The target is UPF0178 protein Bcep1808_1605 from Burkholderia vietnamiensis.

Target sequence: MQIFVDADACPAVIKDMLFRVARRTGICVTLVANQFLRTPPSPHIKALQVPAGFDEADARIVELAQPGDLVVTADIPLAAALLDKGAHPLDPRGNWFSRENIDERLSTRAMMEQLRSAGIDTGGPAPFSARDANAFASQLDRFVARHGKP

Starting minibinder sequence: SREEAINEETAEEFLRGFSPEEREIFRRIWRELRENPEAARSLIAEVRARGADKVADIAEKYFEEYKRKGSIRFLLPLAIIFALFRINVVLPQ

Predicted structure:
Amino acid sequence: MQIFVDADACPAVIKDMLFRVARRTGICVTLVANQFLRTPPSPHIKALQVPAGFDEADARIVELAQPGDLVVTADIPLAAALLDKGAHPLDPRGNWFSRENIDERLSTRAMMEQLRSAGIDTGGPAPFSARDANAFASQLDRFVARHGKP
Amino acid sequence: SREEAINEETAEEFLRGFSPEEREIFRRIWRELRENPEAARSLIAEVRARGADKVADIAEKYFEEYKRKGSIRFLLPLAIIFALFRINVVLPQ
């Protein structure tokens, strides 16, 4: 099992947690982005730069991911494709994507967009918080404990 | 229930920015709609009476979907809409 990260939208604190997991367990973590990313020196931590283009990182992650892999992303269409491959998409706030919730998550985003266009102040996405980081850490630790063989 | 757990999970992004008081407004509306979905009619009328016709139209669309499909999952968008409207109207600035 290995971990892929949609790194263009991943908070730094989440990346740091993943780096600590890689060093502690030997599980390979690959950051995928269209920009160069500096990573800590480790045989288990890699950065993969893809060409500019919003879909390029998504396509590469779908190509590389295998059944049982963990993928950190907030992108719902990417998560749907990963579920089809038997991978486990987890958003940076600690919420799993699943077959059962994917349609509801898409519908909720569409509704919020409609409300904003109708003049309701939705505030946009909530700022990333310590509660979010703690929720992600909890889910990551549980997943690694259950599935975490290099 | 599992449907309720999925609904709350998918709404959590929205609710993270709410104060405890604002979350309570959402919980009361969510409970009211689950126990009496027809309460949506008076809530939509209230939104429309305050001049928010586009918001009322959006809420009406989700209420019609609930009536057609019968799943409580379609009441969650209504609860969010009504909570946002009440937060913007009734809580002190």
């Amino acid at each position: 099992m290995q971990i892929f990260v949609d790194a263009d939208a991943c908070p730094a604190v989440i990346k740091d947690m993943l780096f600590r997991v890689a060093r502690r367990t030997g599980i390979c973590v690959t950051l995928v982005a269209n920009q160069f990313l500096r990573t800590p020196p480790s045989p288990h931590i890699k950065a993969l730069q893809v060409p500019a283009g919003f879909d390029e990182a998504d396509a590469r992650i779908v190509e590389l991911a295998q059944p049982g892999d963990l993928v950190v992303t907030a992108d719902i269409p990417l998560a749907a494709a990963l579920l089809d491959k038997g991978a486990h998409p987890l958003d940076p706030r600690g919420n799993w994507f699943s077959r059962e919730n994917i349609d509801e998550r898409l519908s909720t985003r569409a509704m919020m967009e409609q409300l904003r266009s109708a003049g309701i102040d939705t505030g946009g996405p909530a700022p990333f918080s310590a509660r979010d980081a703690n929720a992600f850490a909890s889910q990551l630790d549980r997943f690694v404990a259950r599935h975490g063989k290099p | 229930s599992r449907e309720e757990a999925i609904n709350e999970e998918t709404a959590e992004e929205f609710l993270r920015g709410f104060s405890p008081e604002e979350r309570e407004i959402f919980r009361r509306i969510w409970r009211e709609l689950r126990e009496n979905p027809e309460a949506a009619r008076s809530l939509i009328a209230e939104v429309r009476a305050r001049g928010a016709d586009k918001v009322a139209d959006i809420a009406e669309k989700y209420f019609e979907e609930y009536k057609r499909k019968g799943s409580i999952r379609f009441l969650l968008p209504l609860a969010i809409i009504f909570a946002l409207f009440r937060i913007n109207v009734v809580l002190p600035q």

Every structure here comes from a model, and every effect on binding is computed rather than measured.

Our first mutant combines p.Thr10Ile, in the binder's helix 1, with p.Leu84Tyr, in helix 5, and it is predicted to bind better. The starting binder cannot be placed reliably on the target. Now Ile10 rests against target Glu104, while Tyr84 meets target Met112, Ile120 and Thr122. Extra nonpolar surface may help, though this comparison cannot separate the mutations. Both enter the parent sequence, the best design so far, on which we build.

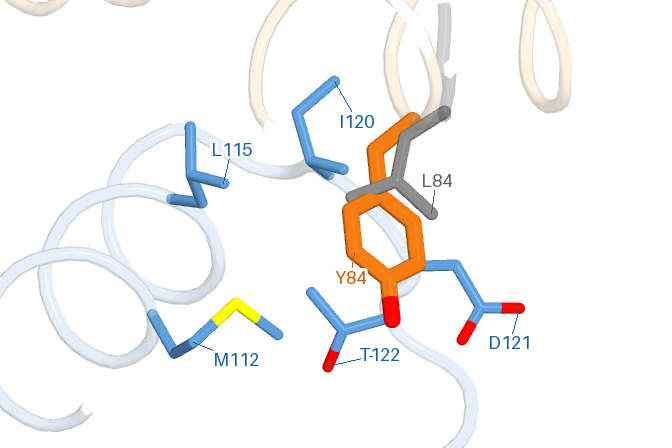
Binder p.Leu84Tyr beside target Met112, Ile120 and Thr122, with the old side chain gray, the new one orange and target residues blue. Each close-up shows one of several predicted models, with close polar atoms joined by dashes; the discussion ignores those that don't recur across predictions.

Next we pair p.Arg73Asn in helix 5 with p.Asn88Met in a loop, and the modelled interaction gets weaker. In the parent sequence, Arg73 forms a salt bridge with target Glu104, and Asn88 hydrogen-bonds to the backbone of target Asp121. Asparagine lacks the charge for the first job, and methionine lacks the donor for the second. Either loss could explain why this mutant has no dependable placement, and we keep neither mutation.

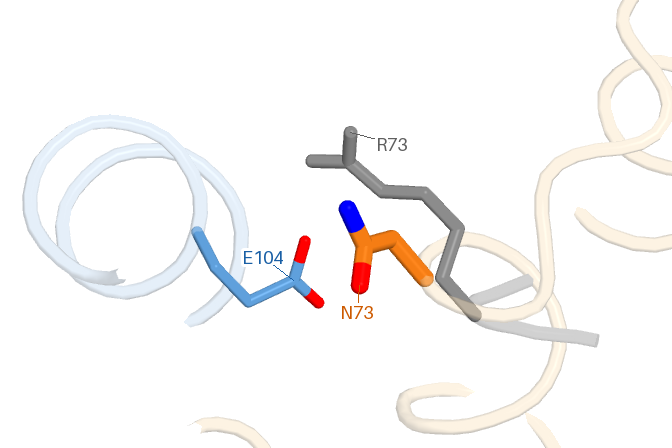
Binder p.Arg73Asn with target Glu104.

With p.Phe14Tyr, in helix 1, the prediction hardly moves. Either ring lies against target Thr108 and Met112, so the added hydroxyl seems to offer little. Some packing is gained elsewhere and some is lost, and Phe14 stays.

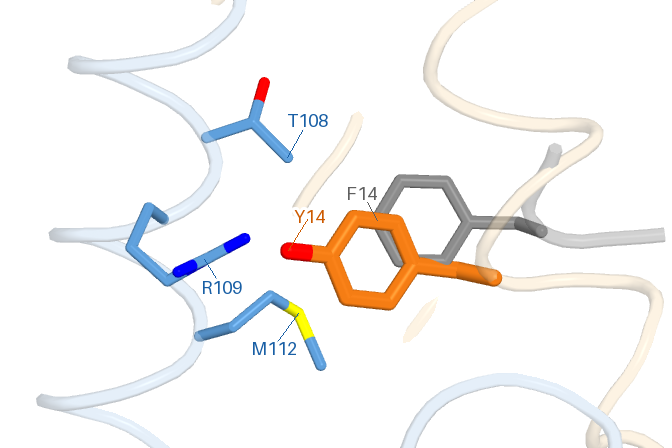
Binder p.Phe14Tyr near target Thr108, Arg109 and Met112.

The reversion p.Tyr84Leu is favored by the calculation. Leucine reaches the same target residues as tyrosine, Met112, Ile120 and Thr122, so the aromatic ring appears unnecessary. This becomes the parent sequence. Notice that it differs from the start only by p.Thr10Ile, which isolates that mutation as a predicted gain. Ile10 now also touches target Thr108, and its larger, nonpolar side chain plausibly seats helix 1 better than threonine does.

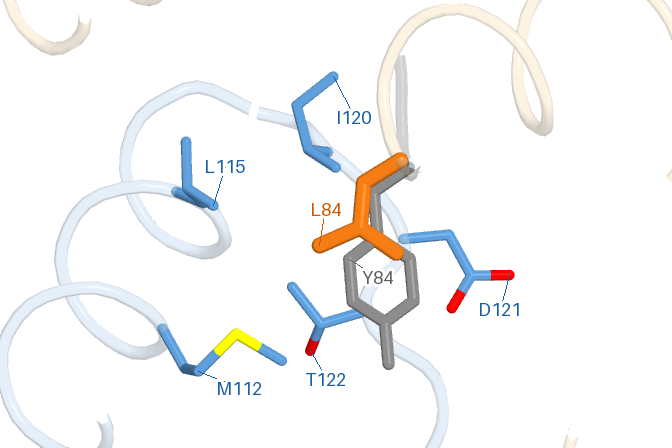
Binder p.Tyr84Leu among target Met112, Leu115, Ile120 and Thr122.

Near the beginning of helix 1, p.Ile6His brings a predicted loss. Ile6 lies across target Glu100, Asn101 and Glu104, whereas with histidine the model finds no convincing arrangement of the complex. Even polar residues offer carbon atoms to pack against, and a flat, polar ring may fit them less well. We keep Ile6.

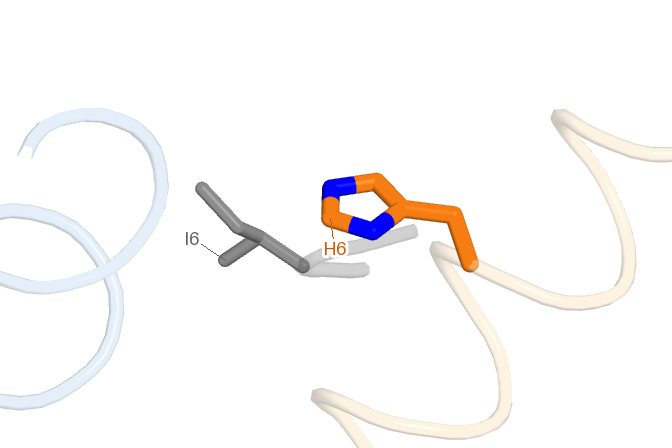
Binder p.Ile6His, with the old binder superimposed on the new pose and no target residues drawn.

The mutant carrying p.Gly17Ser in helix 1 and p.Trp30Arg in helix 2 is superior by the score. Gly17 only grazes target Ala126, while Ser17 sits against it. Neither residue at binder position 30 makes a consistent target contact. Serine offers the more visible explanation, but an indirect effect of arginine remains possible, and both are carried forward.

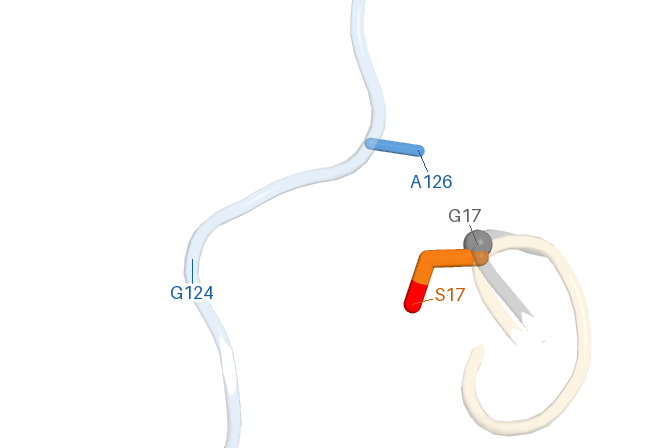
Binder p.Gly17Ser beside target Gly124 and Ala126.

Back in helix 5, p.Leu84Lys gives a large predicted gain. Leucine packs against target Met112 and Thr122, yet lysine merely brushes target Ile120 and Asp121, so the local contacts do not explain the size of the effect. The binder also shifts: its Asn7 meets target Glu104 and its Phe14 reaches target Thr122, while its Arg2 loses a salt bridge to target Glu100. Perhaps a flexible, charged residue at this edge permits a better overall fit than leucine or tyrosine. Lys84 joins the parent sequence.

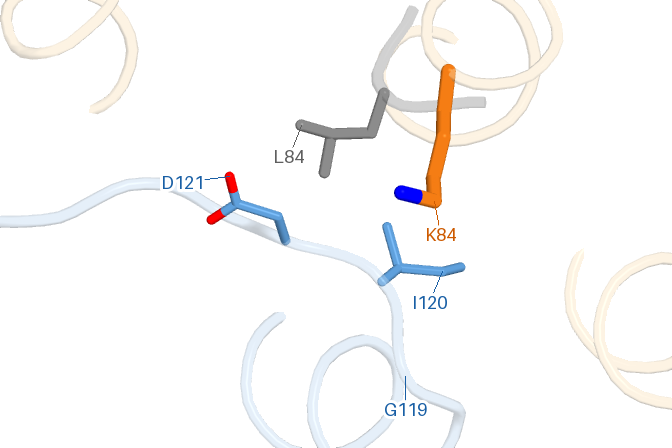
Binder p.Leu84Lys near target Gly119, Ile120 and Asp121, with the old binder overlaid on the new pose.

For p.Glu13Leu, in helix 1, the calculation shows no real preference. Glu13 hydrogen-bonds to target Asn95 and forms a salt bridge with target Arg105. Leucine gives up both but packs against Asn95, and binder Arg2 regains its bridge to target Glu100. These changes may offset each other, and we retain Glu13.

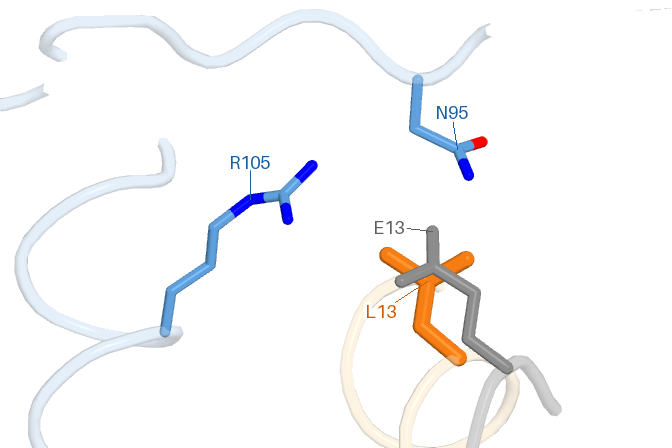
Binder p.Glu13Leu with target Asn95 and Arg105.

In helix 4, p.Tyr62Lys makes the modelled interaction much weaker. Tyrosine does two jobs here, leaning on target Met111 and hydrogen-bonding to target Gln114. Lysine keeps the methionine contact but loses the hydrogen bond, and the binder moves, drawing its Ile6 and Asn7 off target Glu104. A rigid ring with a polar tip probably holds this arrangement better than a flexible chain, and Tyr62 remains.

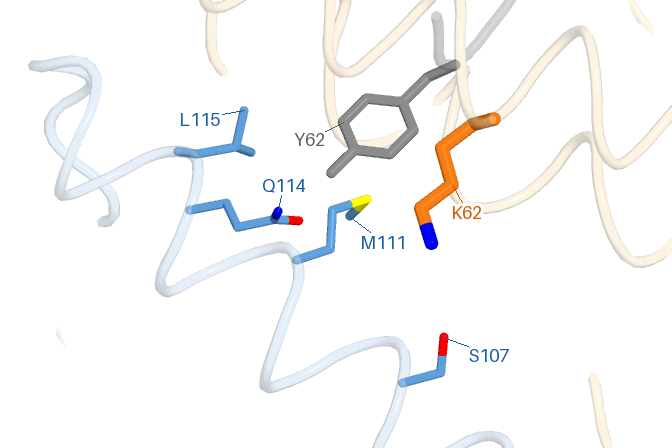
Binder p.Tyr62Lys among target Ser107, Met111, Gln114 and Leu115.

Together, p.Phe18Arg in the loop after helix 1 and p.Pro77Lys in helix 5 are disfavored by the calculation. Phe18 covers target Thr122 and Gly123, whereas arginine only skims target Met112 and Ala126. Pro77 nestles against target Met111, Met112 and Leu115. In a shifted complex, lysine keeps Met111 but turns toward target Glu104 and Ser107. Both mutations trade nonpolar packing for a charge, so either could be responsible, and neither is kept.

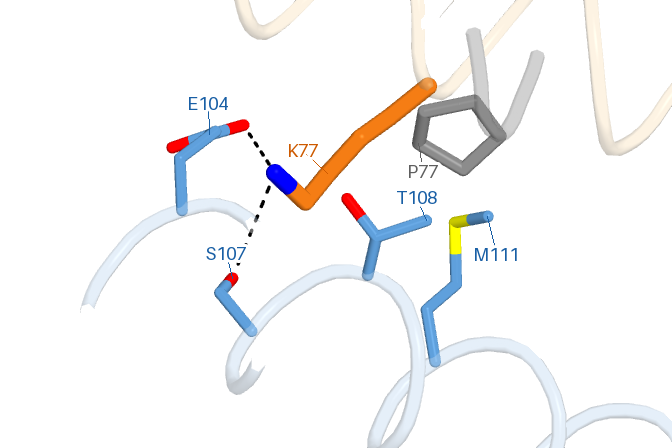
Binder p.Pro77Lys in the double mutant, near target Glu104, Ser107 and Met111, with the old binder overlaid on the new pose.

On its own, p.Pro77Lys is predicted to bind far worse. Lysine again makes a salt bridge to target Glu104 and a hydrogen bond to target Ser107, but it abandons target Met112 and Leu115. As the binder moves, its Asn7 also loses hold of Glu104. New polar contacts apparently cannot replace a compact ring on this hydrophobic patch. The parent sequence keeps Pro77.

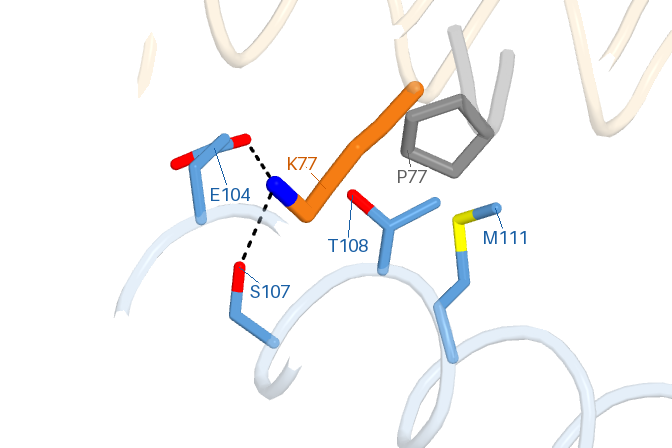
Binder p.Pro77Lys alone, near target Glu104, Ser107 and Met111, with the old binder overlaid on the new pose.

The helix 4 mutation p.Lys54Gln leaves predicted binding about the same. Both side chains touch target Ala118, which suggests that this contact needs their carbon atoms more than any charge. We stay with Lys54.

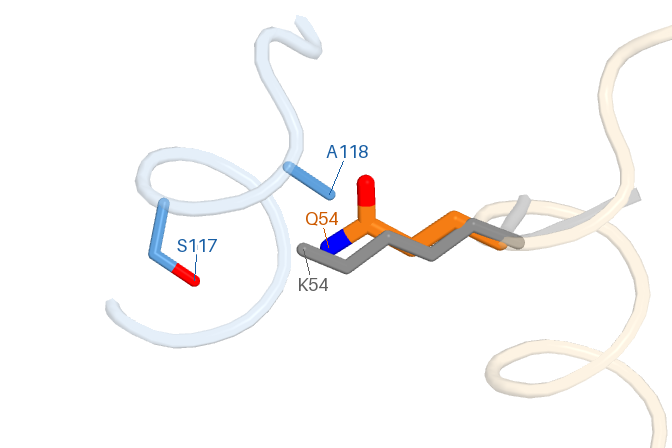
Binder p.Lys54Gln beside target Ser117 and Ala118.

Returning to helix 1, we find that p.Glu13Lys causes a large predicted loss. Glutamate engages target Asn95 and Arg105, but the lysine mutant cannot be positioned with confidence. Remember that leucine is tolerated here, so losing the salt bridge is not a sufficient explanation. Placing a positive charge beside Arg105 is the likelier problem, and the mutation is dropped.

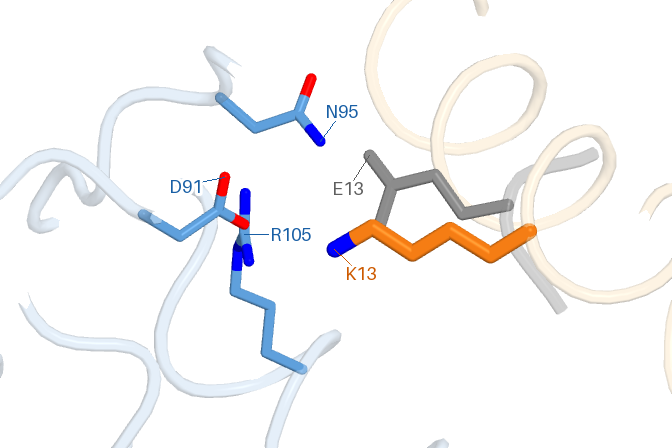
Binder p.Glu13Lys with target Asp91, Asn95 and Arg105.

At the same position, p.Glu13Trp is probably inferior by the score. Tryptophan exchanges glutamate's partners for packing against target Ile76 and a hydrogen bond to target Asp91. Meanwhile, binder Asn7 leaves target Glu104 and binder Phe14 leaves target Thr122. Accommodating the bulky ring may cost more than its contacts return, so Glu13 stays.

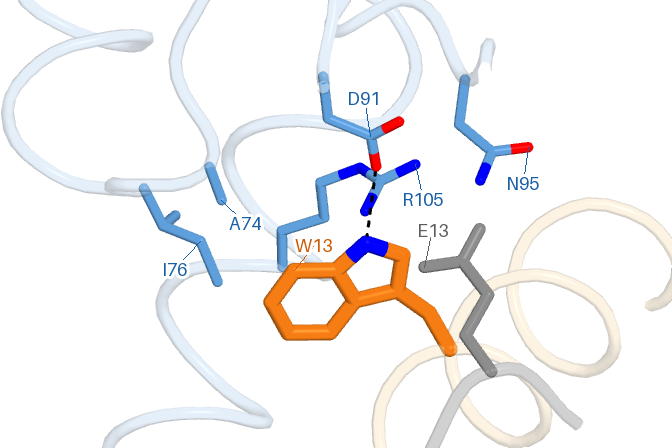
Binder p.Glu13Trp among target Ile76, Asp91, Asn95 and Arg105.

When we combine p.Glu9Asp and p.Arg16Tyr, both in helix 1, the modelled interaction gets weaker. Glu9 just reaches target Asn95 and Arg105, while the shorter aspartate has no regular partner. Arg16 forms a salt bridge with target Asp132, although it sits near the target's positive Arg93 and Arg131. Tyrosine instead lies against target Ala126, Arg131 and Asp132 and hydrogen-bonds to target Ser129. The missing bridge may matter, as may a lost hydrogen bond between binder Glu13 and target Asn95. We cannot divide the effect between the mutations, and both are set aside.

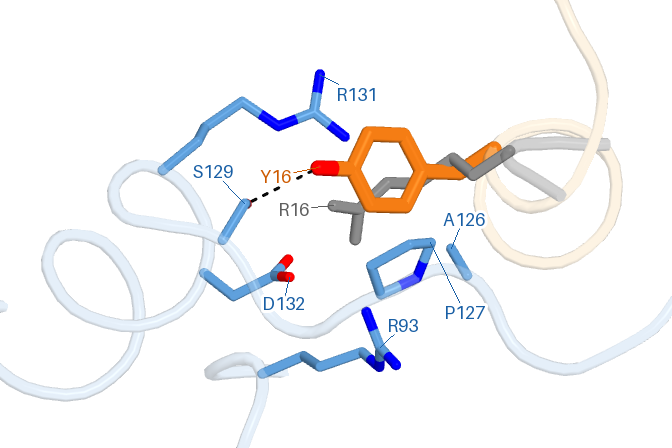
Binder p.Arg16Tyr near target Arg93, Ala126, Ser129, Arg131 and Asp132.

In helix 4, p.Lys61Gln is essentially neutral in the calculation. Lysine hydrogen-bonds to target Gln114, whereas glutamine makes only glancing contact. That bond seems dispensable, or is balanced by new packing such as binder Tyr62 against target Leu115. The parent sequence is unchanged.

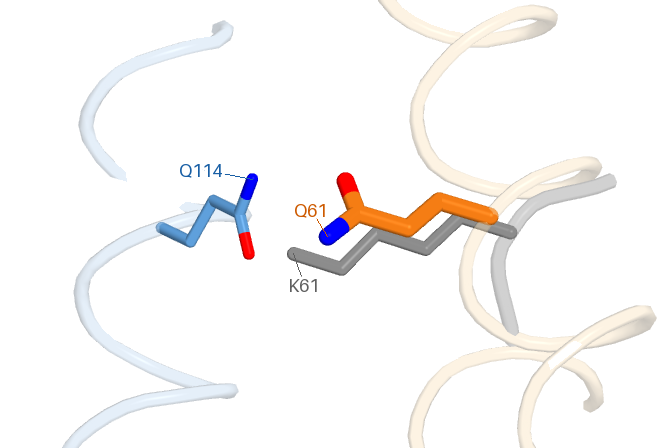
Binder p.Lys61Gln with target Gln114.

The best design overall therefore carries p.Thr10Ile, p.Gly17Ser, p.Trp30Arg and p.Leu84Lys. It is predicted to bind far better than the start, and its interface is modelled with moderate confidence.

Final sequence: SREEAINEEIAEEFLRSFSPEEREIFRRIRRELRENPEAARSLIAEVRARGADKVADIAEKYFEEYKRKGSIRFLLPLAIIFAKFRINVVLPQ

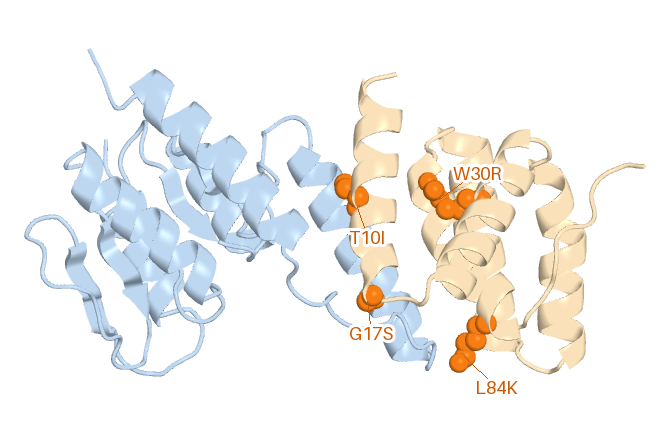
The whole final complex, with the target pale blue, the binder pale orange and side chains that differ from the start as orange spheres.

So what does this target want from a binder? The predictions favor nonpolar cover for target Met111, Met112 and Leu115, supplied by a compact Pro77 and its helix 5 neighbors Phe74, Leu76, Ile80 and Ile81. Around them, the binder places aromatic rings at positions 14 and 18, and a tyrosine at 62 that both packs and hydrogen-bonds. Near target Glu104, the calculation favors branched hydrophobic residues at binder positions 6 and 10, with Asn7 and Arg73 as polar partners, although neither of those is tested alone. It also prefers lysine to leucine or tyrosine at binder position 84. Ser17, which ends up hydrogen-bonded to the backbone of target Gly124, is supported only together with Arg30.

The predictions argue against lysine at binder positions 13, 62 and 77, histidine at 6, and probably tryptophan at 13, where glutamate or leucine serves. They tolerate glutamine at 54 or 61. Above all, they favor preserving the hydrophobic fit over trading it for an extra salt bridge.